# Side-chain swaps in a nanobody against a Bacteroides toprim domain-containing protein

The starting design is a 119-residue nanobody (VHH) with no well-defined position on its target, a toprim domain-containing protein from Bacteroides. All structures and binding outcomes described here are computational predictions, not experimental measurements.

Target sequence: MDRRQSSVLVFEGFMDYLSYLALKKGQAVPDCVVLNSVANLPKAVDILRSYGQVCCFLDNDEAGRKAVEDIGRQCEKVIDKAVHYLPHKDLNEFLQERIKSSLADRTKLGQACG

Starting design: QVQLQESGGGLVQSGGSLRLSCAASRNDYIFFEMGWYRQAPGNQRELVASIYLSGIINYVDSVKGRFTISRDIAENTVYLQMNSLNPEDTAVYYCKGDGLGGGPDDLYWGKGTQVTVSS

A model of the two together, with the target as the first chain:
Amino acid sequence: MDRRQSSVLVFEGFMDYLSYLALKKGQAVPDCVVLNSVANLPKAVDILRSYGQVCCFLDNDEAGRKAVEDIGRQCEKVIDKAVHYLPHKDLNEFLQERIKSSLADRTKLGQACG
Amino acid sequence: QVQLQESGGGLVQSGGSLRLSCAASRNDYIFFEMGWYRQAPGNQRELVASIYLSGIINYVDSVKGRFTISRDIAENTVYLQMNSLNPEDTAVYYCKGDGLGGGPDDLYWGKGTQVTVSS
């Protein structure tokens, strides 16, 4: 099947999905699934199994890590992407901190050039 | 469409140093991870060092204390400072960038740069 050669991204919340899109700056993205809670994982498993690779952007907590393990037992290949936004709880928190830091840097540059 | 270009490879005597650079062709593409891999003849490509956008760094055990990875996010460039080189470090070094797309279409590899360490 064509999907077996492709990836799907799994997000825990809608804000994490929007954060990913913002970071991709309009570039092409793979298929995405938003759980809205890891408790909804059983409803998504059949769709996830249709892909060759599942990339997880779940929360950095016990429930998120357990969900990655559950997906790994049921799908061919699972990659946990949560390490990329440590020590933040989720991708949205990471993006918000980067925006906050970027605004602080622009303020310093404006004063220095002033 | 982003490309990675390595530079800084060459021939060096054992105990010497080299500094590799890898620049992306665009500054506006965000890589969540950049890193260096190497491949000696007859071996599989292996991780050397990686650095996440968050600042977390990983090294393979054989280079800890000798190699330092760093990143200039604004210039979209990653560096590898290689000190105390020995002949076992001889390999083609490849730059990797991961845009978090999860598939091959969002993994980027440079063409590689040869590092040769003579005894």

Residues are numbered sequentially along each chain, not by an antibody scheme. Each trial alters the running best, and its swaps carry forward only if they improve on it.

## G101L

With G101L in place, the binder is predicted to hold the target more loosely, so the starting design remains the running best. Neither glycine nor leucine at this CDR3 position gives a reliable pose, leaving no contacts to explain the decline.

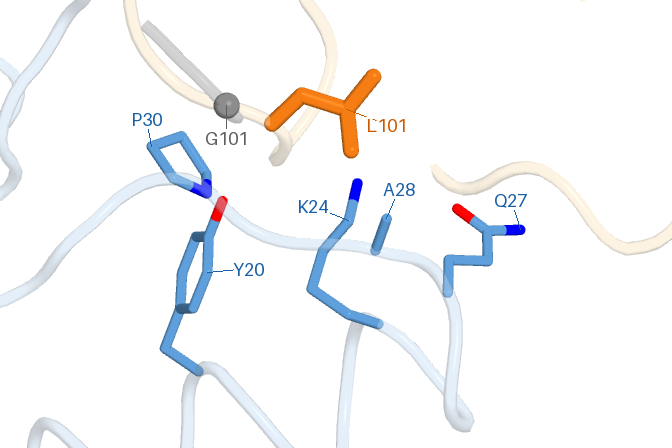
G101L near target Tyr20, Lys24 and Pro30, with the old side chain gray, the new one orange and target residues blue. These views use one predicted model apiece and draw its polar contacts as dashes; the discussion ignores those that don't recur across predictions.

## Y29F/P104H

Modeled next is Y29F/P104H, which appears to enhance binding and becomes the running best. A defined pose emerges, in which CDR1 Phe29, lacking the tyrosine hydroxyl, rests against target Gln27. CDR3 His104 makes no lasting contact, although removing proline may free the loop. Either swap could be responsible.

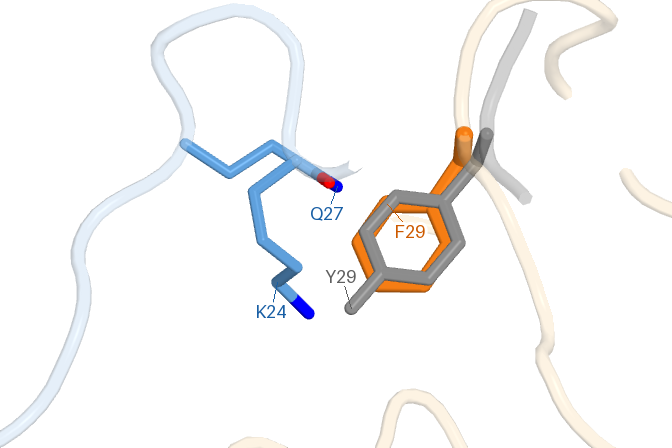
Y29F beside target Lys24 and Gln27.

## Y52T

Predicted binding by the Y52T variant falls far behind that of the running best. CDR2 Tyr52 lies against target Val83 and His84, whereas threonine leaves the binder's position uncertain. The short, branched side chain probably cannot replace the ring's contacts, and tyrosine stays.

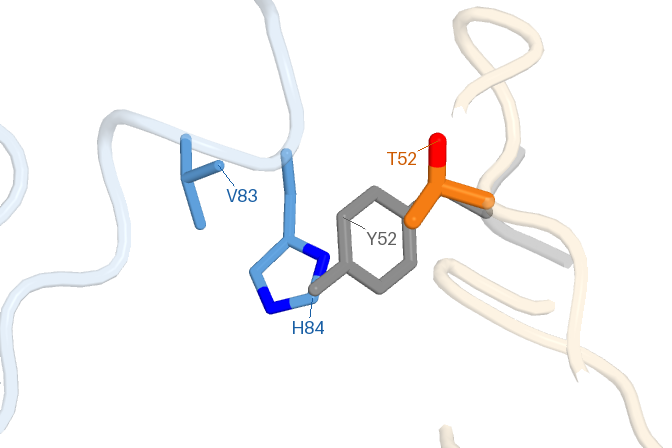
Y52T beside target Val83 and His84.

## E33L/G101W/G103D

Once E33L/G101W/G103D is introduced, the binder is expected to bind far more tightly, and all three swaps carry forward. In CDR3, Gly101 only grazes the target, but Trp101 packs against target Tyr20, Leu23 and Lys24 and makes a backbone hydrogen bond to Tyr20. Asp103 replaces glycine's faint contacts with a salt bridge to target Lys24. In CDR1, Glu33 rests on target His84, while Leu33 merely brushes it and Val83.

The pose also shifts. Binder Phe31 now meets target Leu23 and Arg98, and binder Tyr52 meets target Leu86, while CDR1 residues 29, 30 and 32 give up earlier contacts. A broad ring against the helix and a complementary charge nearby plausibly explain the gain, though no swap is isolated.

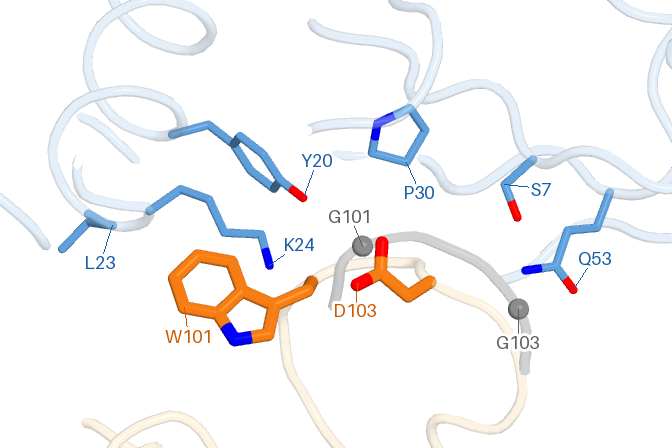
G101W and G103D with target Tyr20, Leu23, Lys24 and Pro30.

## Y52T/W101D

The model here carries Y52T/W101D, which appears to impair binding severely and is discarded. No dependable pose remains to preserve the packing of binder Tyr52 on target Leu86, or of binder Trp101 on the helix. A small carboxylate seems ill suited to target Tyr20 and Leu23, but Y52T may contribute too.

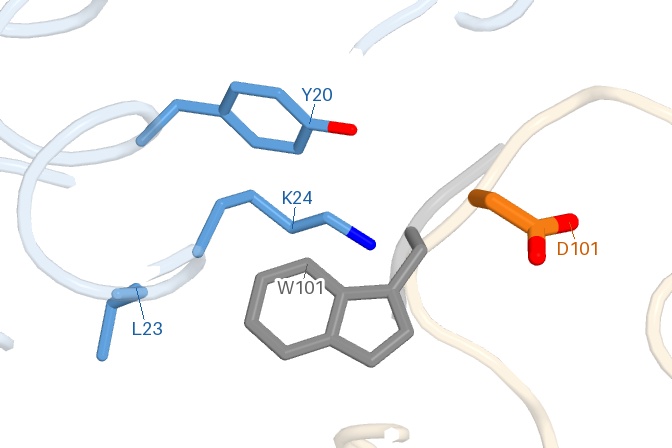
W101D beside target Tyr20, Leu23 and Lys24.

## D103P/D106W

Computed binding by D103P/D106W trails that of the running best by a wide margin. CDR3 Asp103 and Asp106 pair with target Lys24 and Lys81, respectively. Neither replacement can form a salt bridge, and proline also constrains the backbone, which may explain why the variant finds no settled position.

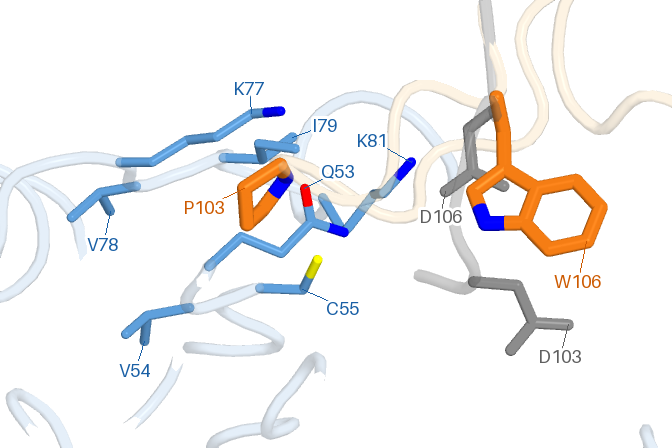
D103P/D106W laid onto the earlier design's pose, near target Gln53, Cys55 and Lys81.

## L100H/W101I/H104N

With L100H/W101I/H104N, the binder is predicted to bind much more loosely. In the running best, Leu100 sits against target Phe57 and His84, Trp101 covers the helix, and His104 only skims the surface. The variant cannot be placed reliably, more likely through disturbed nonpolar packing than through the change at 104.

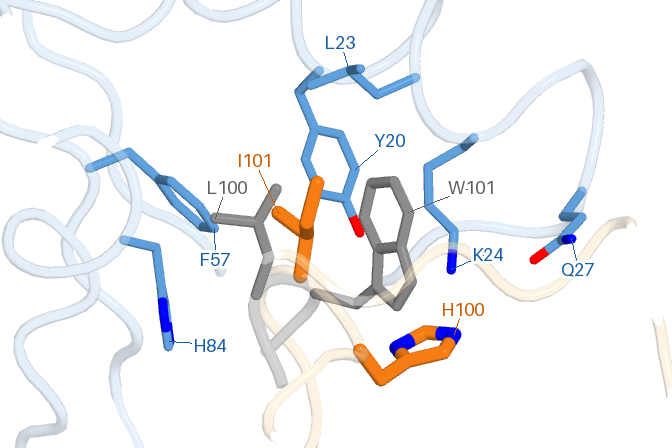
L100H and W101I with target Tyr20, Leu23, Phe57 and His84.

## W101D/H104P

When W101D/H104P is modeled, it appears to weaken binding greatly. Aspartate again removes the binder's ring from target Tyr20, Leu23 and Lys24, and the pose becomes uncertain. This supports a role for Trp101, although restoring proline at 104 could also reshape CDR3.

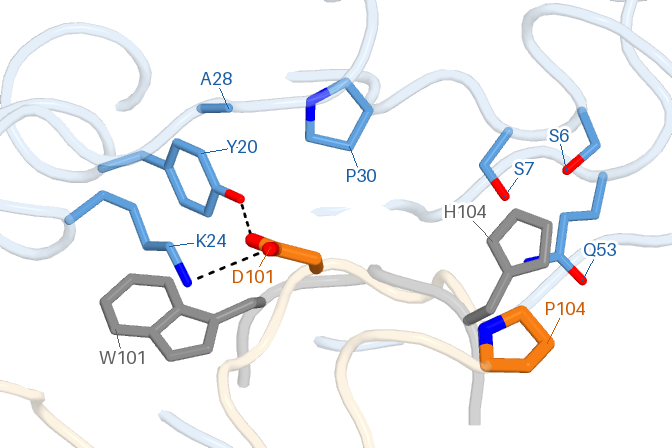
W101D/H104P near target Ser7, Tyr20, Lys24 and Gln53.

## S54V/G102Y/D106E

Predicted binding by S54V/G102Y/D106E is far below that of the running best. Each original residue makes a polar contact: Ser54 hydrogen-bonds to the backbone of target Leu86, the Gly102 backbone bonds to target Ser7, and Asp106 pairs with target Lys81. The variant has no clear pose, perhaps owing to the lost hydroxyl, the added bulk or the longer acid.

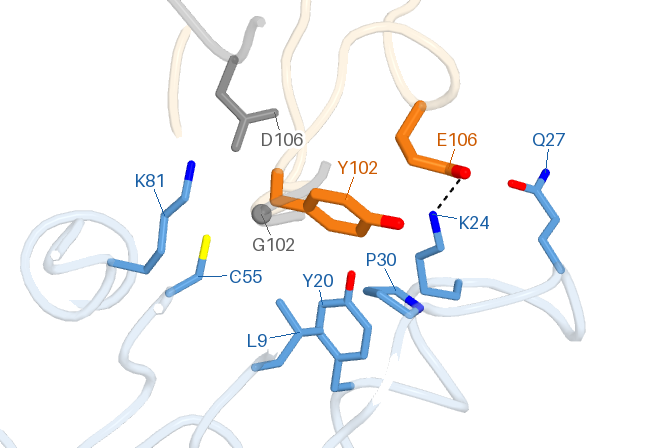
G102Y and D106E with target Leu9, Tyr20, Cys55 and Lys81.

## Y52T/D98E/W101N

Once it carries Y52T/D98E/W101N, the binder is expected to hold the target far more weakly. CDR3 Asp98 ordinarily forms a salt bridge with target Lys81 and hydrogen-bonds to target His84. Lengthening it while removing the rings at 52 and 101 leaves no trustworthy pose, and the effects cannot be separated.

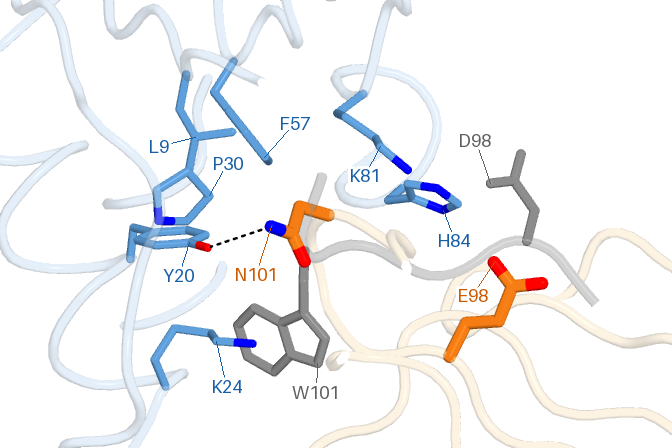
W101N and D98E with target Tyr20, Lys24, Lys81 and His84.

## F31Y/L33R/L53I

Modeled in this case is F31Y/L33R/L53I, which appears to leave binding about the same and is not retained. Binder Tyr31 keeps target Leu23 but loses Arg98, Arg33 is as marginal as leucine, and Ile53 preserves packing against target His84 and Phe94. Elsewhere, binder Tyr52 leaves target Leu86, and binder Asp98 loses its salt bridge and backbone hydrogen bond. The contacts do not explain why these losses are tolerated.

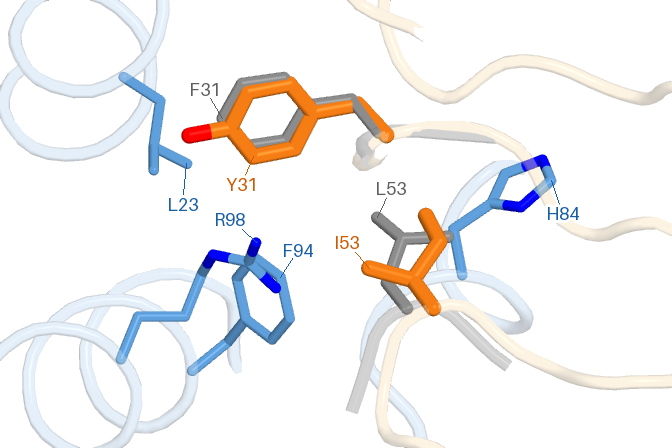
L53I and F31Y with target Leu23, His84, Phe94 and Arg98.

## Y52L/W101M/G102Y

Computed binding by Y52L/W101M/G102Y lags far behind that of the running best. Binder Met101 retains the helix packing without the backbone hydrogen bond, Leu52 only brushes target Val83 and Leu86, and Tyr102 loses glycine's bond to target Ser7. The binder also shifts, breaking its Phe31 packing and Asp103 salt bridge, so the damage seems spread across the interface.

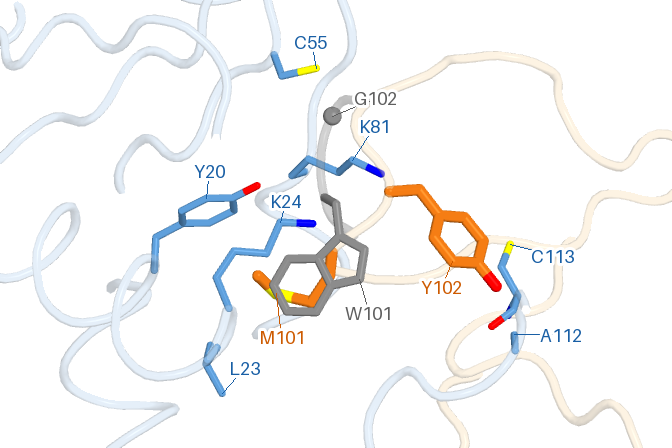
W101M and G102Y with target Tyr20, Leu23, Lys24 and Cys55.

## I56K

With I56K in place, the binder is predicted to bind much as before, and isoleucine stays. CDR2 Ile56 rests on target Pro87, whereas lysine finds no consistent partner. This nonpolar contact therefore seems to contribute little.

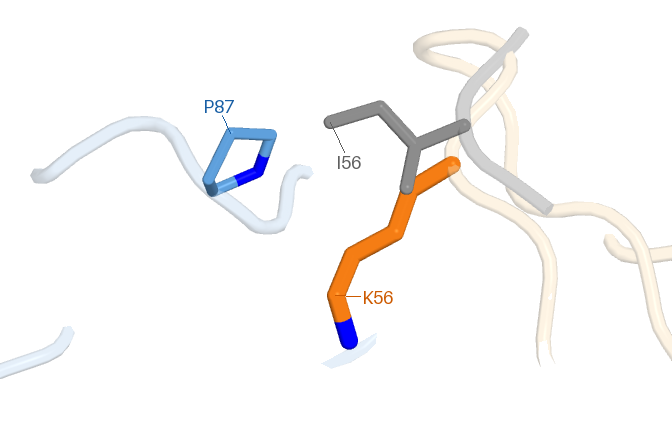
I56K beside target Pro87.

## D98E

Modeled alone, D98E appears to impair binding sharply. Binder Asp98 engages target Lys81 and His84, but glutamate leaves the complex without a defined arrangement. Since the charge is unchanged, the extra methylene presumably upsets the local geometry.

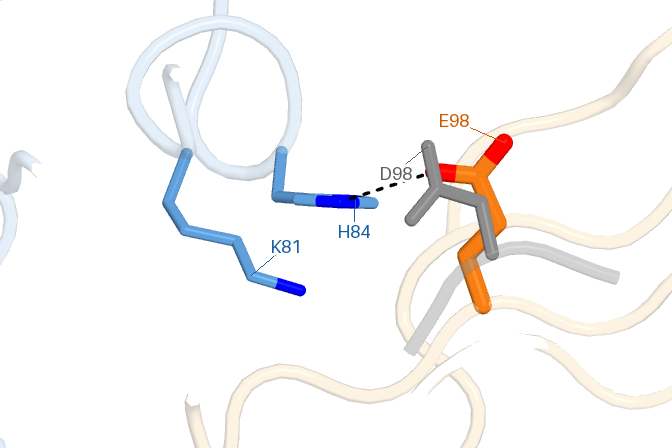
D98E beside target Lys81 and His84.

## S54F/D106Q

Predicted binding by S54F/D106Q falls far short of that of the running best. Phenylalanine cannot supply serine's hydrogen bond to the backbone of target Leu86, and neutral glutamine cannot form a salt bridge with target Lys81. Either loss might account for the uncertain pose.

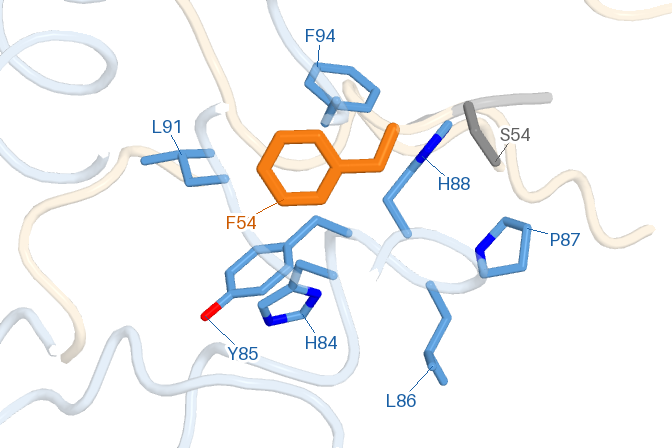
S54F near target His84, Leu86, Pro87 and Phe94.

## Y52Q/I56V/G102A

Given Y52Q/I56V/G102A, the binder is expected to bind far more loosely. The original residues contact target Leu86, Pro87 and Ser7, respectively, but the variant has no reliable placement. Because position 56 tolerates lysine, the swaps at 52 and 102 are the likelier causes.

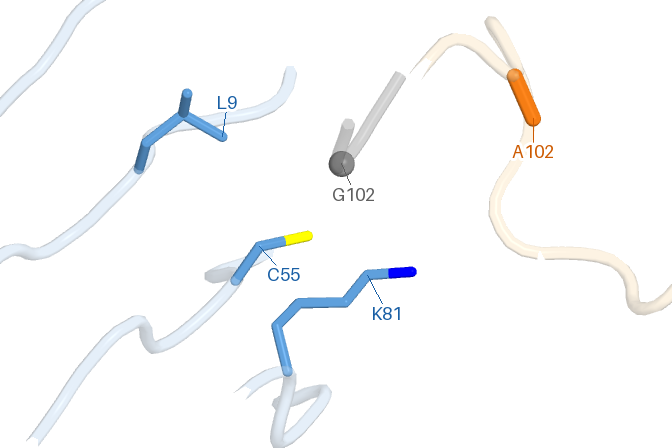
G102A laid onto the earlier design's pose, near target Leu9, Cys55 and Lys81.

## Y52N

The swap modeled here is Y52N, which appears to enhance binding and becomes part of the running best. Where Tyr52 leans on target Leu86, Asn52 hydrogen-bonds to the backbone of target Val83, His84 and Leu86 and packs against His84. That histidine also gains packing from binder Leu33 and a backbone-to-backbone hydrogen bond with binder Leu53. A compact amide that both donates and accepts hydrogen bonds probably matches this exposed backbone in a way that threonine does not.

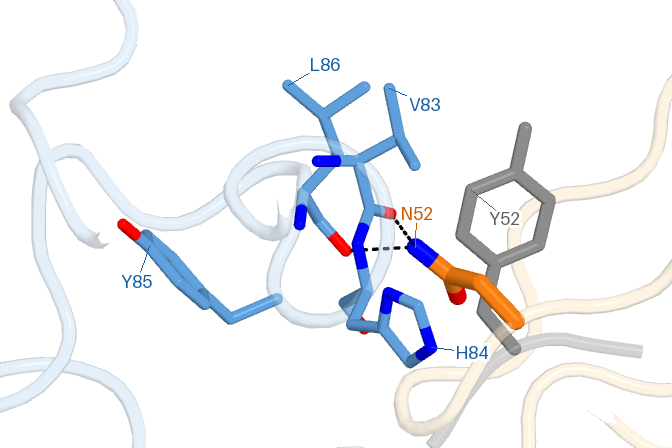
Y52N beside target Val83, His84, Tyr85 and Leu86.

## D98E/G102A

Computed binding by D98E/G102A is far weaker than that of the running best, and neither swap is kept. Binder Ala102 touches target Cys55 but loses glycine's backbone bonds to target Ser7 and Gln53, suggesting an altered loop shape. Binder Glu98 retains aspartate's contacts, so they reveal no penalty, yet its poor showing alone means that alanine cannot be assigned all the blame.

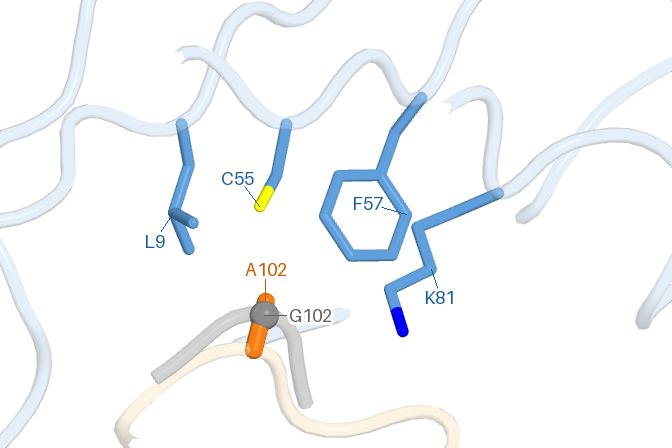
G102A near target Leu9, Cys55, Phe57 and Lys81.

## The resulting design and what the target favors

The best design overall carries Y29F/E33L/Y52N/G101W/G103D/P104H. It has a confidently modeled interface and is predicted to bind far better than the start.

Final design: QVQLQESGGGLVQSGGSLRLSCAASRNDFIFFLMGWYRQAPGNQRELVASINLSGIINYVDSVKGRFTISRDIAENTVYLQMNSLNPEDTAVYYCKGDGLWGDHDDLYWGKGTQVTVSS

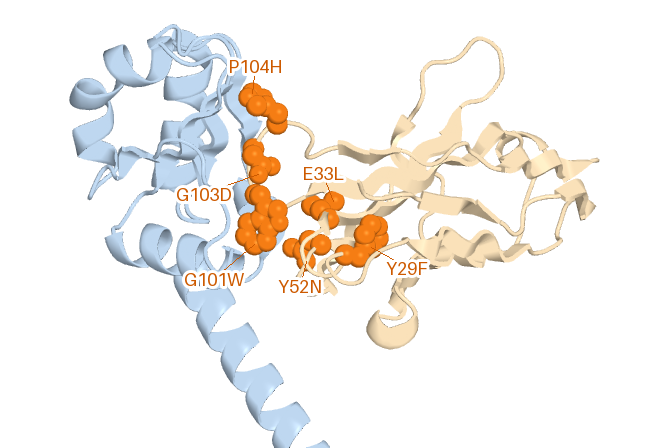
The whole final complex, with the target pale blue, the binder pale orange and side chains that differ from the start as orange spheres.

The predictions favor a CDR3 that combines nonpolar packing with acidic side chains. Binder Trp101 covers target Tyr20, Leu23 and Lys24, and Leu100 meets target Phe57 and His84. Binder Asp98 and Asp106 pair with target Lys81, and Asp103 with target Lys24, while Gly102 offers its backbone to target Ser7 and Gln53. In CDR2, they favor small polar residues, Asn52 and Ser54, that bond to the target backbone between Val83 and Leu86, with an aliphatic residue at 53 against target His84 and Phe94. Binder positions 31, 33 and 56 look more permissive.

Single swaps argue most directly against threonine at 52, glutamate at 98 and, in the starting design, leucine at 101. The predictions also disfavor replacing Trp101, enlarging Gly102, removing the Ser54 hydroxyl or neutralizing the CDR3 aspartates, although that evidence comes only from combined swaps.